The target is a bacterial 3-demethylubiquinone-9 3-methyltransferase.

Target sequence: MLTVEFTVLGISCLGLNGGPAFQPSEAFSFQVATEDQAETDRYWNAIVGNGGQESACGWCKDRWGVSWQITPIALTRAYTSPDRAAASRAFQAMMTMKKIDVAAIEAAVRGVG

Starting minibinder sequence: DASEKLQPNVTLPFDPLKNSPEEIAELVEKYARDAAEQFRELLNMIATDPKVRKFYVEIISLLLGDQ

Predicted structure:
Amino acid sequence: MLTVEFTVLGISCLGLNGGPAFQPSEAFSFQVATEDQAETDRYWNAIVGNGGQESACGWCKDRWGVSWQITPIALTRAYTSPDRAAASRAFQAMMTMKKIDVAAIEAAVRGVG
Amino acid sequence: DASEKLQPNVTLPFDPLKNSPEEIAELVEKYARDAAEQFRELLNMIATDPKVRKFYVEIISLLLGDQ
Repeated sequence: MLTVEFTVLGISCLGLNGGPAFQPSEAFSFQVATEDQAETDRYWNAIVGNGGQESACGWCKDRWGVSWQITPIALTRAYTSPDRAAASRAFQAMMTMKKIDVAAIEAAVRGVG
Repeated sequence: DASEKLQPNVTLPFDPLKNSPEEIAELVEKYARDAAEQFRELLNMIATDPKVRKFYVEIISLLLGDQ
């Protein structure tokens, strides 16, 4: 049971498993799927570069404290891969990042990184 | 898929090895209520503060237009 679906004010939401230590102040977030590094940088800079704050693993907060996840499809593809060793390498690479580095994720998947 | 470009999420503090389905359902209800309150507060800020509104309009336009 990794995720659950439910509605908030008529809006479909995805419930993520944050683990037992998760702090409620970061419960709500917007997740943005991006296609490449340029798109990832564009959204990241629009949020962090306008009074926001970067965090780990593709997470950031905007100037008003709303949480965002800027998630390139390369990362999503990596952690859903049937090659679980590659997925583990991509996860480990992600754990060292703030903004996601697509090339580093792809290199980790191939075993180069 | 454009419909999955922007996804609202709520992160929940549960452990599948320890929390029963009933406990998880209670967490979902609690955190959905908290998320609704946060979302209402955001909408109020958008409605009342031009700087907040400008930022969110610009971000949403960028995300939906993929520009």

All structures and effects on binding described here come from computed models of the complex, not from measurement.

The first variant carries K5→M/P8→A. The binder's loop residue K5 packs against target A33, hydrogen-bonds to its backbone and forms a salt bridge with target E39, while P8, in the binder's strand, meets target F28 and the L14 backbone. The variant is predicted to be on par with the starting design, which remains the baseline. A8 preserves the proline's contacts, whereas M5 keeps only a backbone bond to target A33, suggesting that the salt bridge is dispensable.

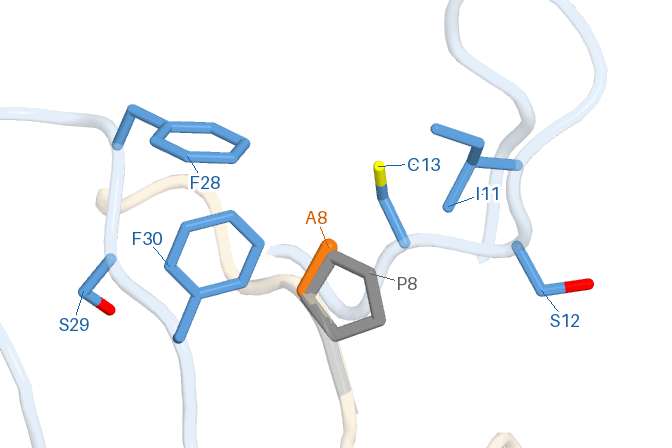
P8→A is shown with the old side chain in gray, the new one in orange and target residues, including I11, F28 and F30, in blue. The close-ups each come from a single predicted structure, whose polar contacts are dashed; the text goes by what most predictions agree on, which may be fewer bonds.

V10→Q replaces a strand valine that lies against target F6 and A27 and pairs with the backbone of L16 and L14. If this substitution is made, the binder is expected to bind worse. No reliable pose emerges, so a mismatch between the polar amide and its nonpolar surroundings is only a plausible explanation.

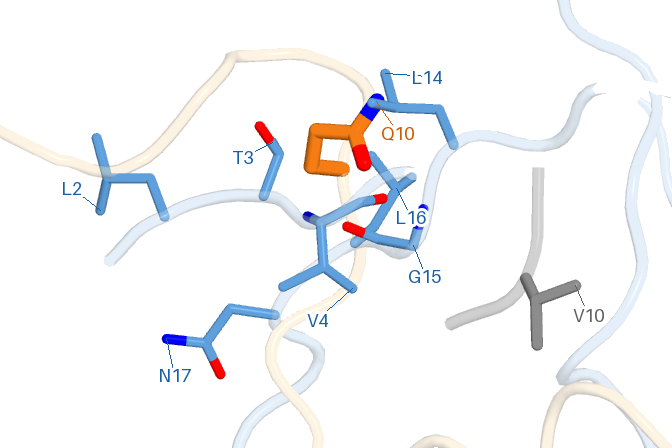
The V10→Q variant is laid onto the baseline pose, near target V4, L14 and L16.

L12→V/D34→I alters a strand leucine, backbone-bonded to target L16 and G18, and a first-helix aspartate with no persistent target contact. This variant is predicted to associate more readily and becomes the baseline. V12 makes no lasting contact, but I34 rests on target P24 and A27, and binder Q38 gains hydrogen bonds to the target backbone at P24 and F28. A nonpolar residue at 34 may seat the helix better, although neither substitution is tested alone.

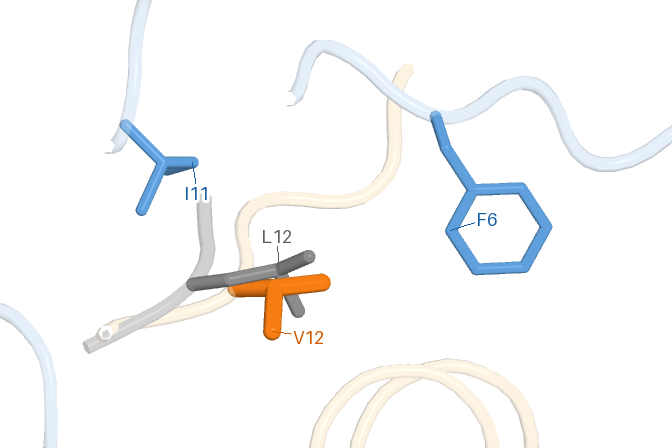
L12→V is shown near target F6 and I11, with the old binder laid onto the new pose.

In T11→I/F39→Y, the original strand threonine pairs with the backbone of target A27, and the first-helix phenylalanine touches target F28. Bearing both substitutions, the binder is modelled to bind less strongly. I11 adds contacts with target L16, F22 and W59, and Y39 reaches target I11. Losses elsewhere, including the salt bridge from binder D66 to target R42, may outweigh these gains.

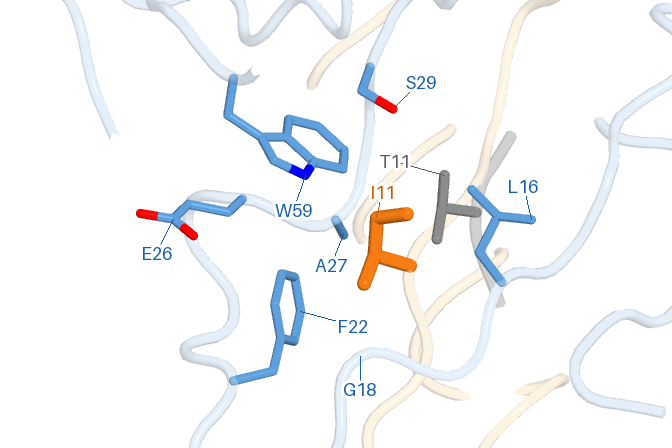
T11→I is shown with target L16, F22, A27 and W59.

Q7→N/A35→R changes a strand glutamine, backbone-paired with target Q31, and a first-helix alanine that sits against target A27 and F28. The predicted result is a far poorer binder than the baseline, with no dependable pose. Arginine is probably too large for the space that alanine occupies, though the shorter side chain at binder position 7 may also contribute.

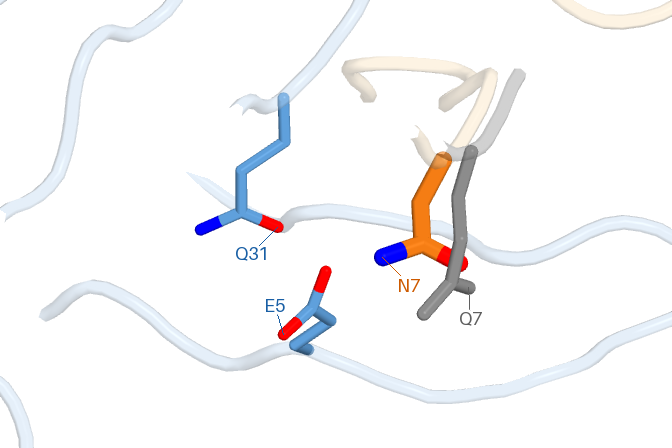
Q7→N is shown beside target E5 and Q31.

Y31→Q/Q38→R lies within the binder's first helix, where Y31 grazes target F22 and A27 and Q38 hydrogen-bonds to the target backbone at P24 and F28. With these substitutions, binding is expected to worsen. Q31 contacts target A27, while R38 stays against target F28 and forms a salt bridge with E26. That charge pair may not repay the loss of the glutamine's hydrogen bonds and of the bridge between binder D66 and target R42.

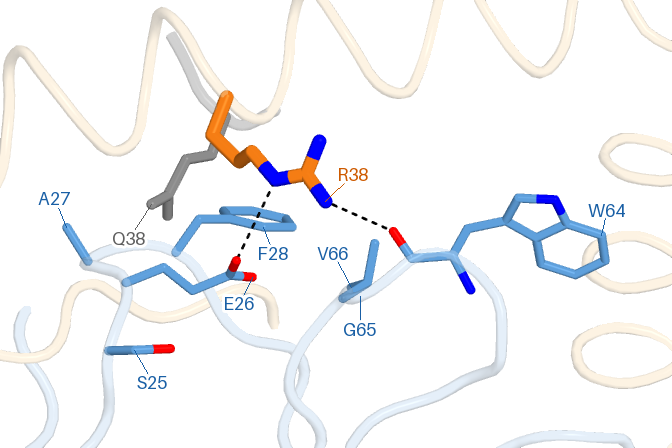
Q38→R is shown with target E26, A27 and F28.

A35→E changes only the binder alanine facing target A27 and F28. The variant is predicted to associate far less readily than the baseline and cannot be placed with confidence. Since variants with either charge at this position fare badly, the likely problem is bulk, or burial of any charge, where the helix closely approaches the target.

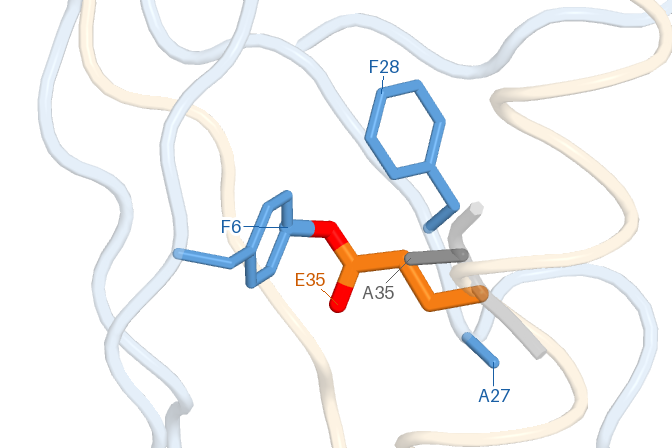
A35→E is shown with target F6, A27 and F28.

N9→V/V12→A modifies the binder's strand, where N9 pairs with the backbone of target S29 and V12 has no stable partner. With both substitutions, the binder is predicted to bind more strongly, and the pair is carried into the baseline. V9 keeps the pairing and adds packing against target L14 and L16, while A12 bonds to the target backbone at L16 and G18. Valine suits both a strand and leucine neighbours, and alanine may let the chain lie closer, but their contributions cannot be separated.

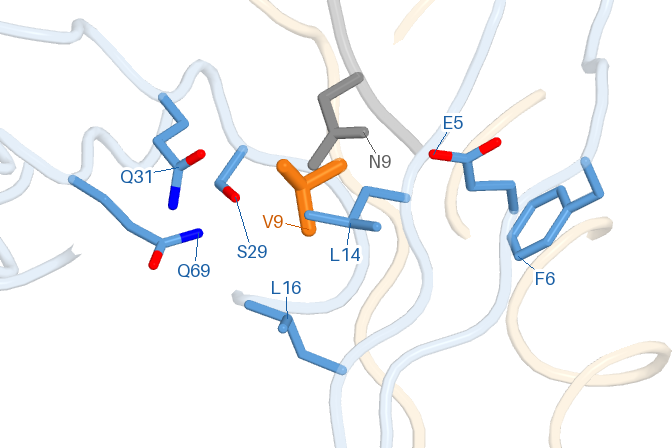
N9→V is shown with target L14, L16, S29 and Q31.

T11→N/A12→L replaces adjacent strand residues. The threonine touches target L16 and F22 and pairs with A27, and the alanine bonds to target L16 and G18. This is likely a far poorer binder, according to the prediction. The backbone bonds persist, N11 reaches target W59 and the E26 backbone, and L12 meets target G15. However, N11 leaves target L16, and binder A35 leaves target A27. Losing a β-branched residue while adding bulk beside it may shift both strand and helix.

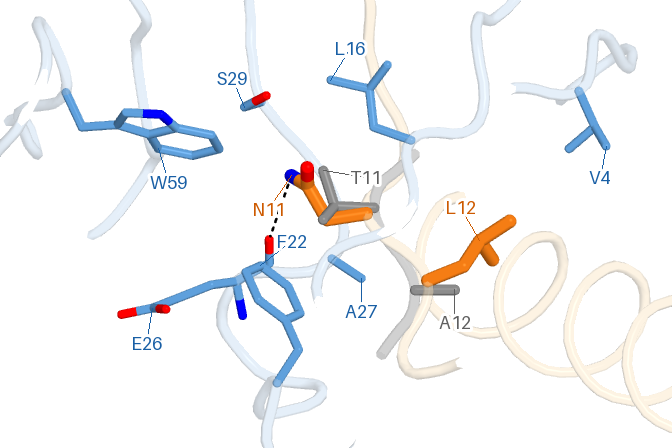
T11→N/A12→L is shown with target L16, F22, E26, A27 and W59.

K51→E reverses the charge of a second-helix lysine lying near the similarly charged target R63. If it is made, the binder is expected to bind about equally well, and the baseline keeps K51. E51 does form a salt bridge with target R63, but competition from water may leave such a pair worth little.

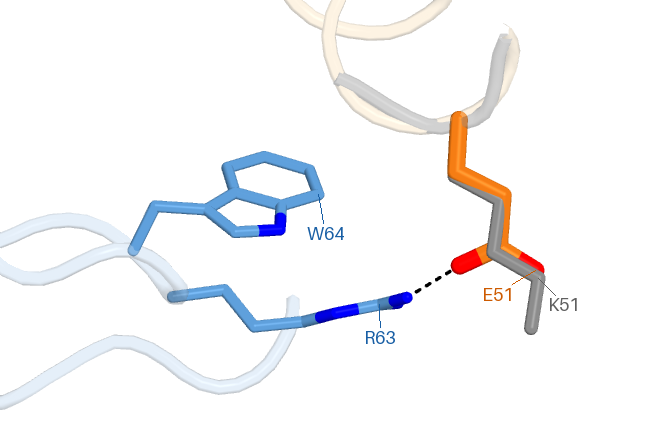
K51→E is shown beside target R63 and W64.

K5→V/Y31→I removes the loop lysine that engages target A33 and E39 and the helix tyrosine that now rests on target F22 and P24. The variant is modelled to associate far less readily, and no trustworthy pose is found. The earlier tolerance of methionine at binder position 5 argues against lost charge as the cause. Branching at that position, loss of the aromatic ring at 31, or both could be responsible.

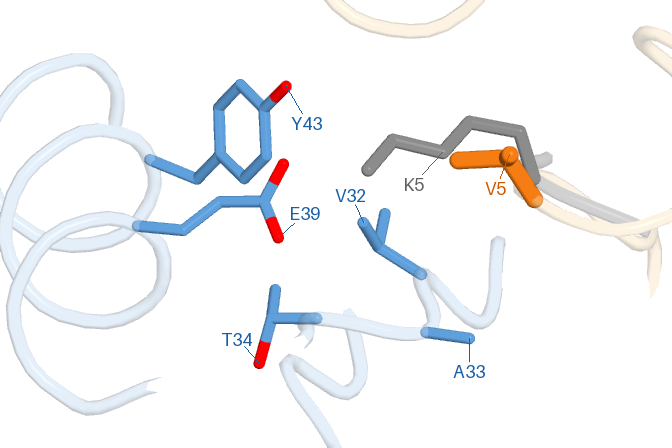
K5→V is shown with target V32, A33 and E39.

In P8→R/V28→I, the original strand proline contacts target I11 and F28, and the first-helix valine contacts target F6. Predicted binding strength is essentially unchanged, so the baseline stands. R8 lies against target F28 and F30, and I28 retains target F6. The aliphatic stem of arginine may stand in for the proline ring, while isoleucine is a conservative replacement for valine.

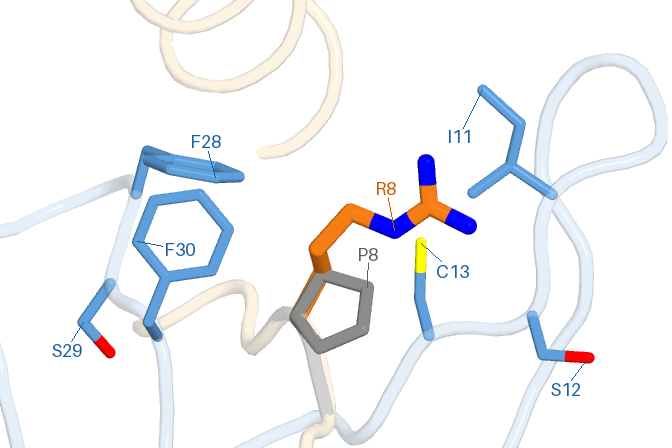
P8→R is shown with target I11, F28 and F30.

K5→M/L6→T replaces the lysine at target A33 and E39 together with the strand leucine that covers target F30. The prediction is a far poorer binder than the baseline. M5 keeps only its backbone bond, T6 touches target V32 in place of F30, and the binder's Y31 and F55 lose contact with target F22 and I47, respectively. Because K5→M was tolerated in another combination, suspicion falls on the smaller, more polar threonine, although no variant isolates it.

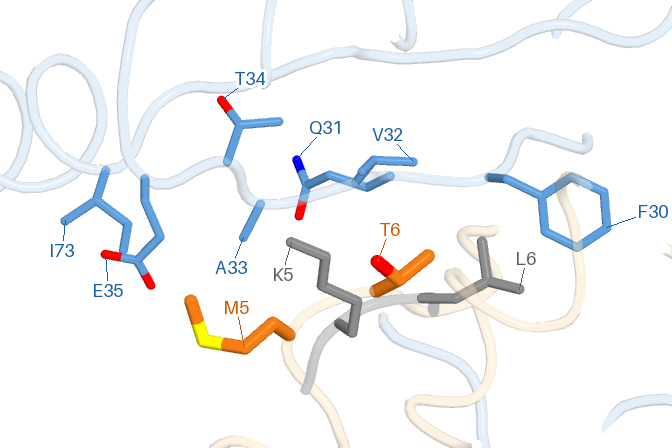
K5→M/L6→T is shown with target F30, V32 and A33.

L63→I exchanges a second-helix leucine, in contact with target V32 and Y43, for its isomer. With this single substitution, the binder is expected to bind far better, and it becomes the baseline. I63 keeps both contacts and adds target W68, while binder I59 takes over from F55 against target I47. Moving the branch nearer the backbone appears to improve the fit to this hydrophobic patch without any change in size.

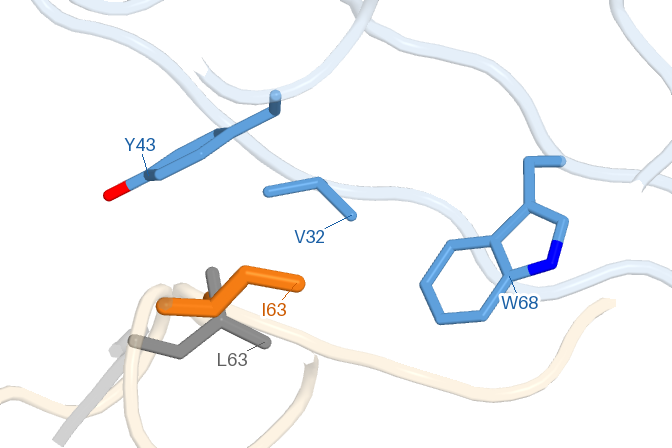
L63→I is shown with target V32, Y43 and W68.

Y56→K/L62→V affects the same helix, where Y56 hydrogen-bonds to target D62 and leans on W68, and L62 lies against target R42 and Y43. This variant is predicted to associate far less readily, and its placement is uncertain. Lysine could in principle pair with the aspartate but cannot reproduce aromatic packing, and valine has less reach than leucine. Either deficit might account for the result.

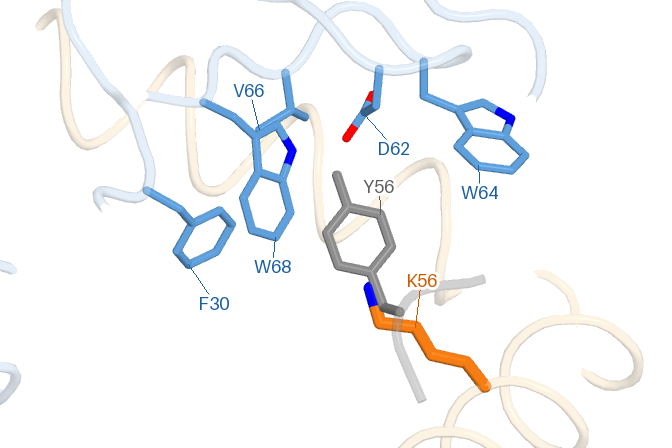
Y56→K is shown near target D62, W64 and W68, with the variant laid onto the baseline pose.

P8→I/I63→L changes the strand proline on target F28 and the helix isoleucine on target V32, Y43 and W68. Bearing these substitutions, the binder is computed to bind far less strongly. I8 gains target I11, F30 and a backbone bond to L14, but the binder's L63, I59 and L62 lose target W68, I47 and R42, respectively. Undoing L63→I could explain the decline, given its large effect alone, so the effect of I8 remains unknown.

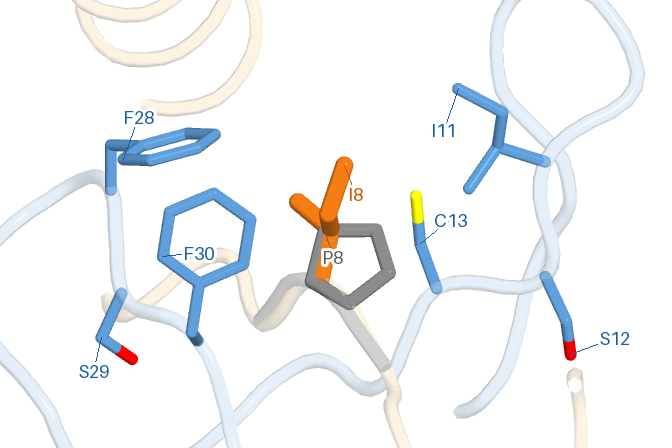
P8→I is shown with target I11, F28 and F30.

The best design overall is the L63→I variant, which carries N9→V/L12→A/D34→I/L63→I relative to the start and is predicted to bind far better than that design.

Final sequence: DASEKLQPVVTAPFDPLKNSPEEIAELVEKYARIAAEQFRELLNMIATDPKVRKFYVEIISLILGDQ

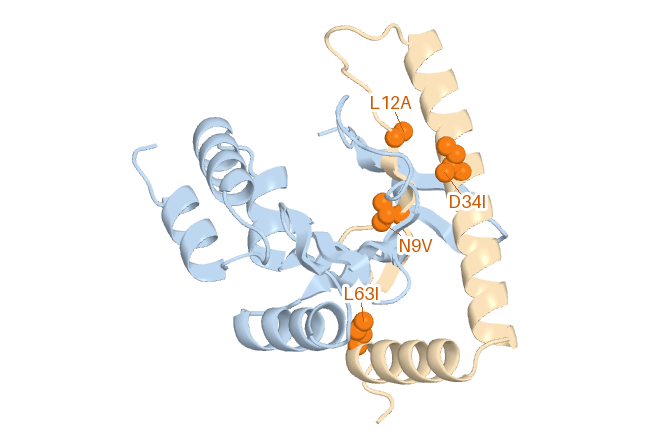
The final complex is shown with the target in pale blue, the binder in pale orange and the side chains that differ from the start as orange spheres.

The predictions favor a binder whose backbone at positions 5, 7, 9 and 11 pairs with target A33, Q31, S29 and A27. Along this stretch they favor leucine at 6 against target F30, valine at 9 and 10, threonine at 11 and a small residue at 12, although only position 10 is varied alone. Position 8 appears to accept alanine or arginine. In the first helix, the preferred arrangement has nonpolar I34 and small A35 against target A27, with Q38 hydrogen-bonding to the target backbone and probably an aromatic residue at 31. In the second, Y56, I59, L62 and I63 cover the patch around target Y43, I47 and W68, with isoleucine at 63 giving the clearest individual gain.

The models disfavor a large charged residue at binder position 35, glutamine at 10 and leucine at 63. Variants that add salt bridges bring no predicted benefit, and extra contacts in one place often accompany losses in another. This target appears chiefly to reward backbone pairing supported by closely fitted nonpolar side chains.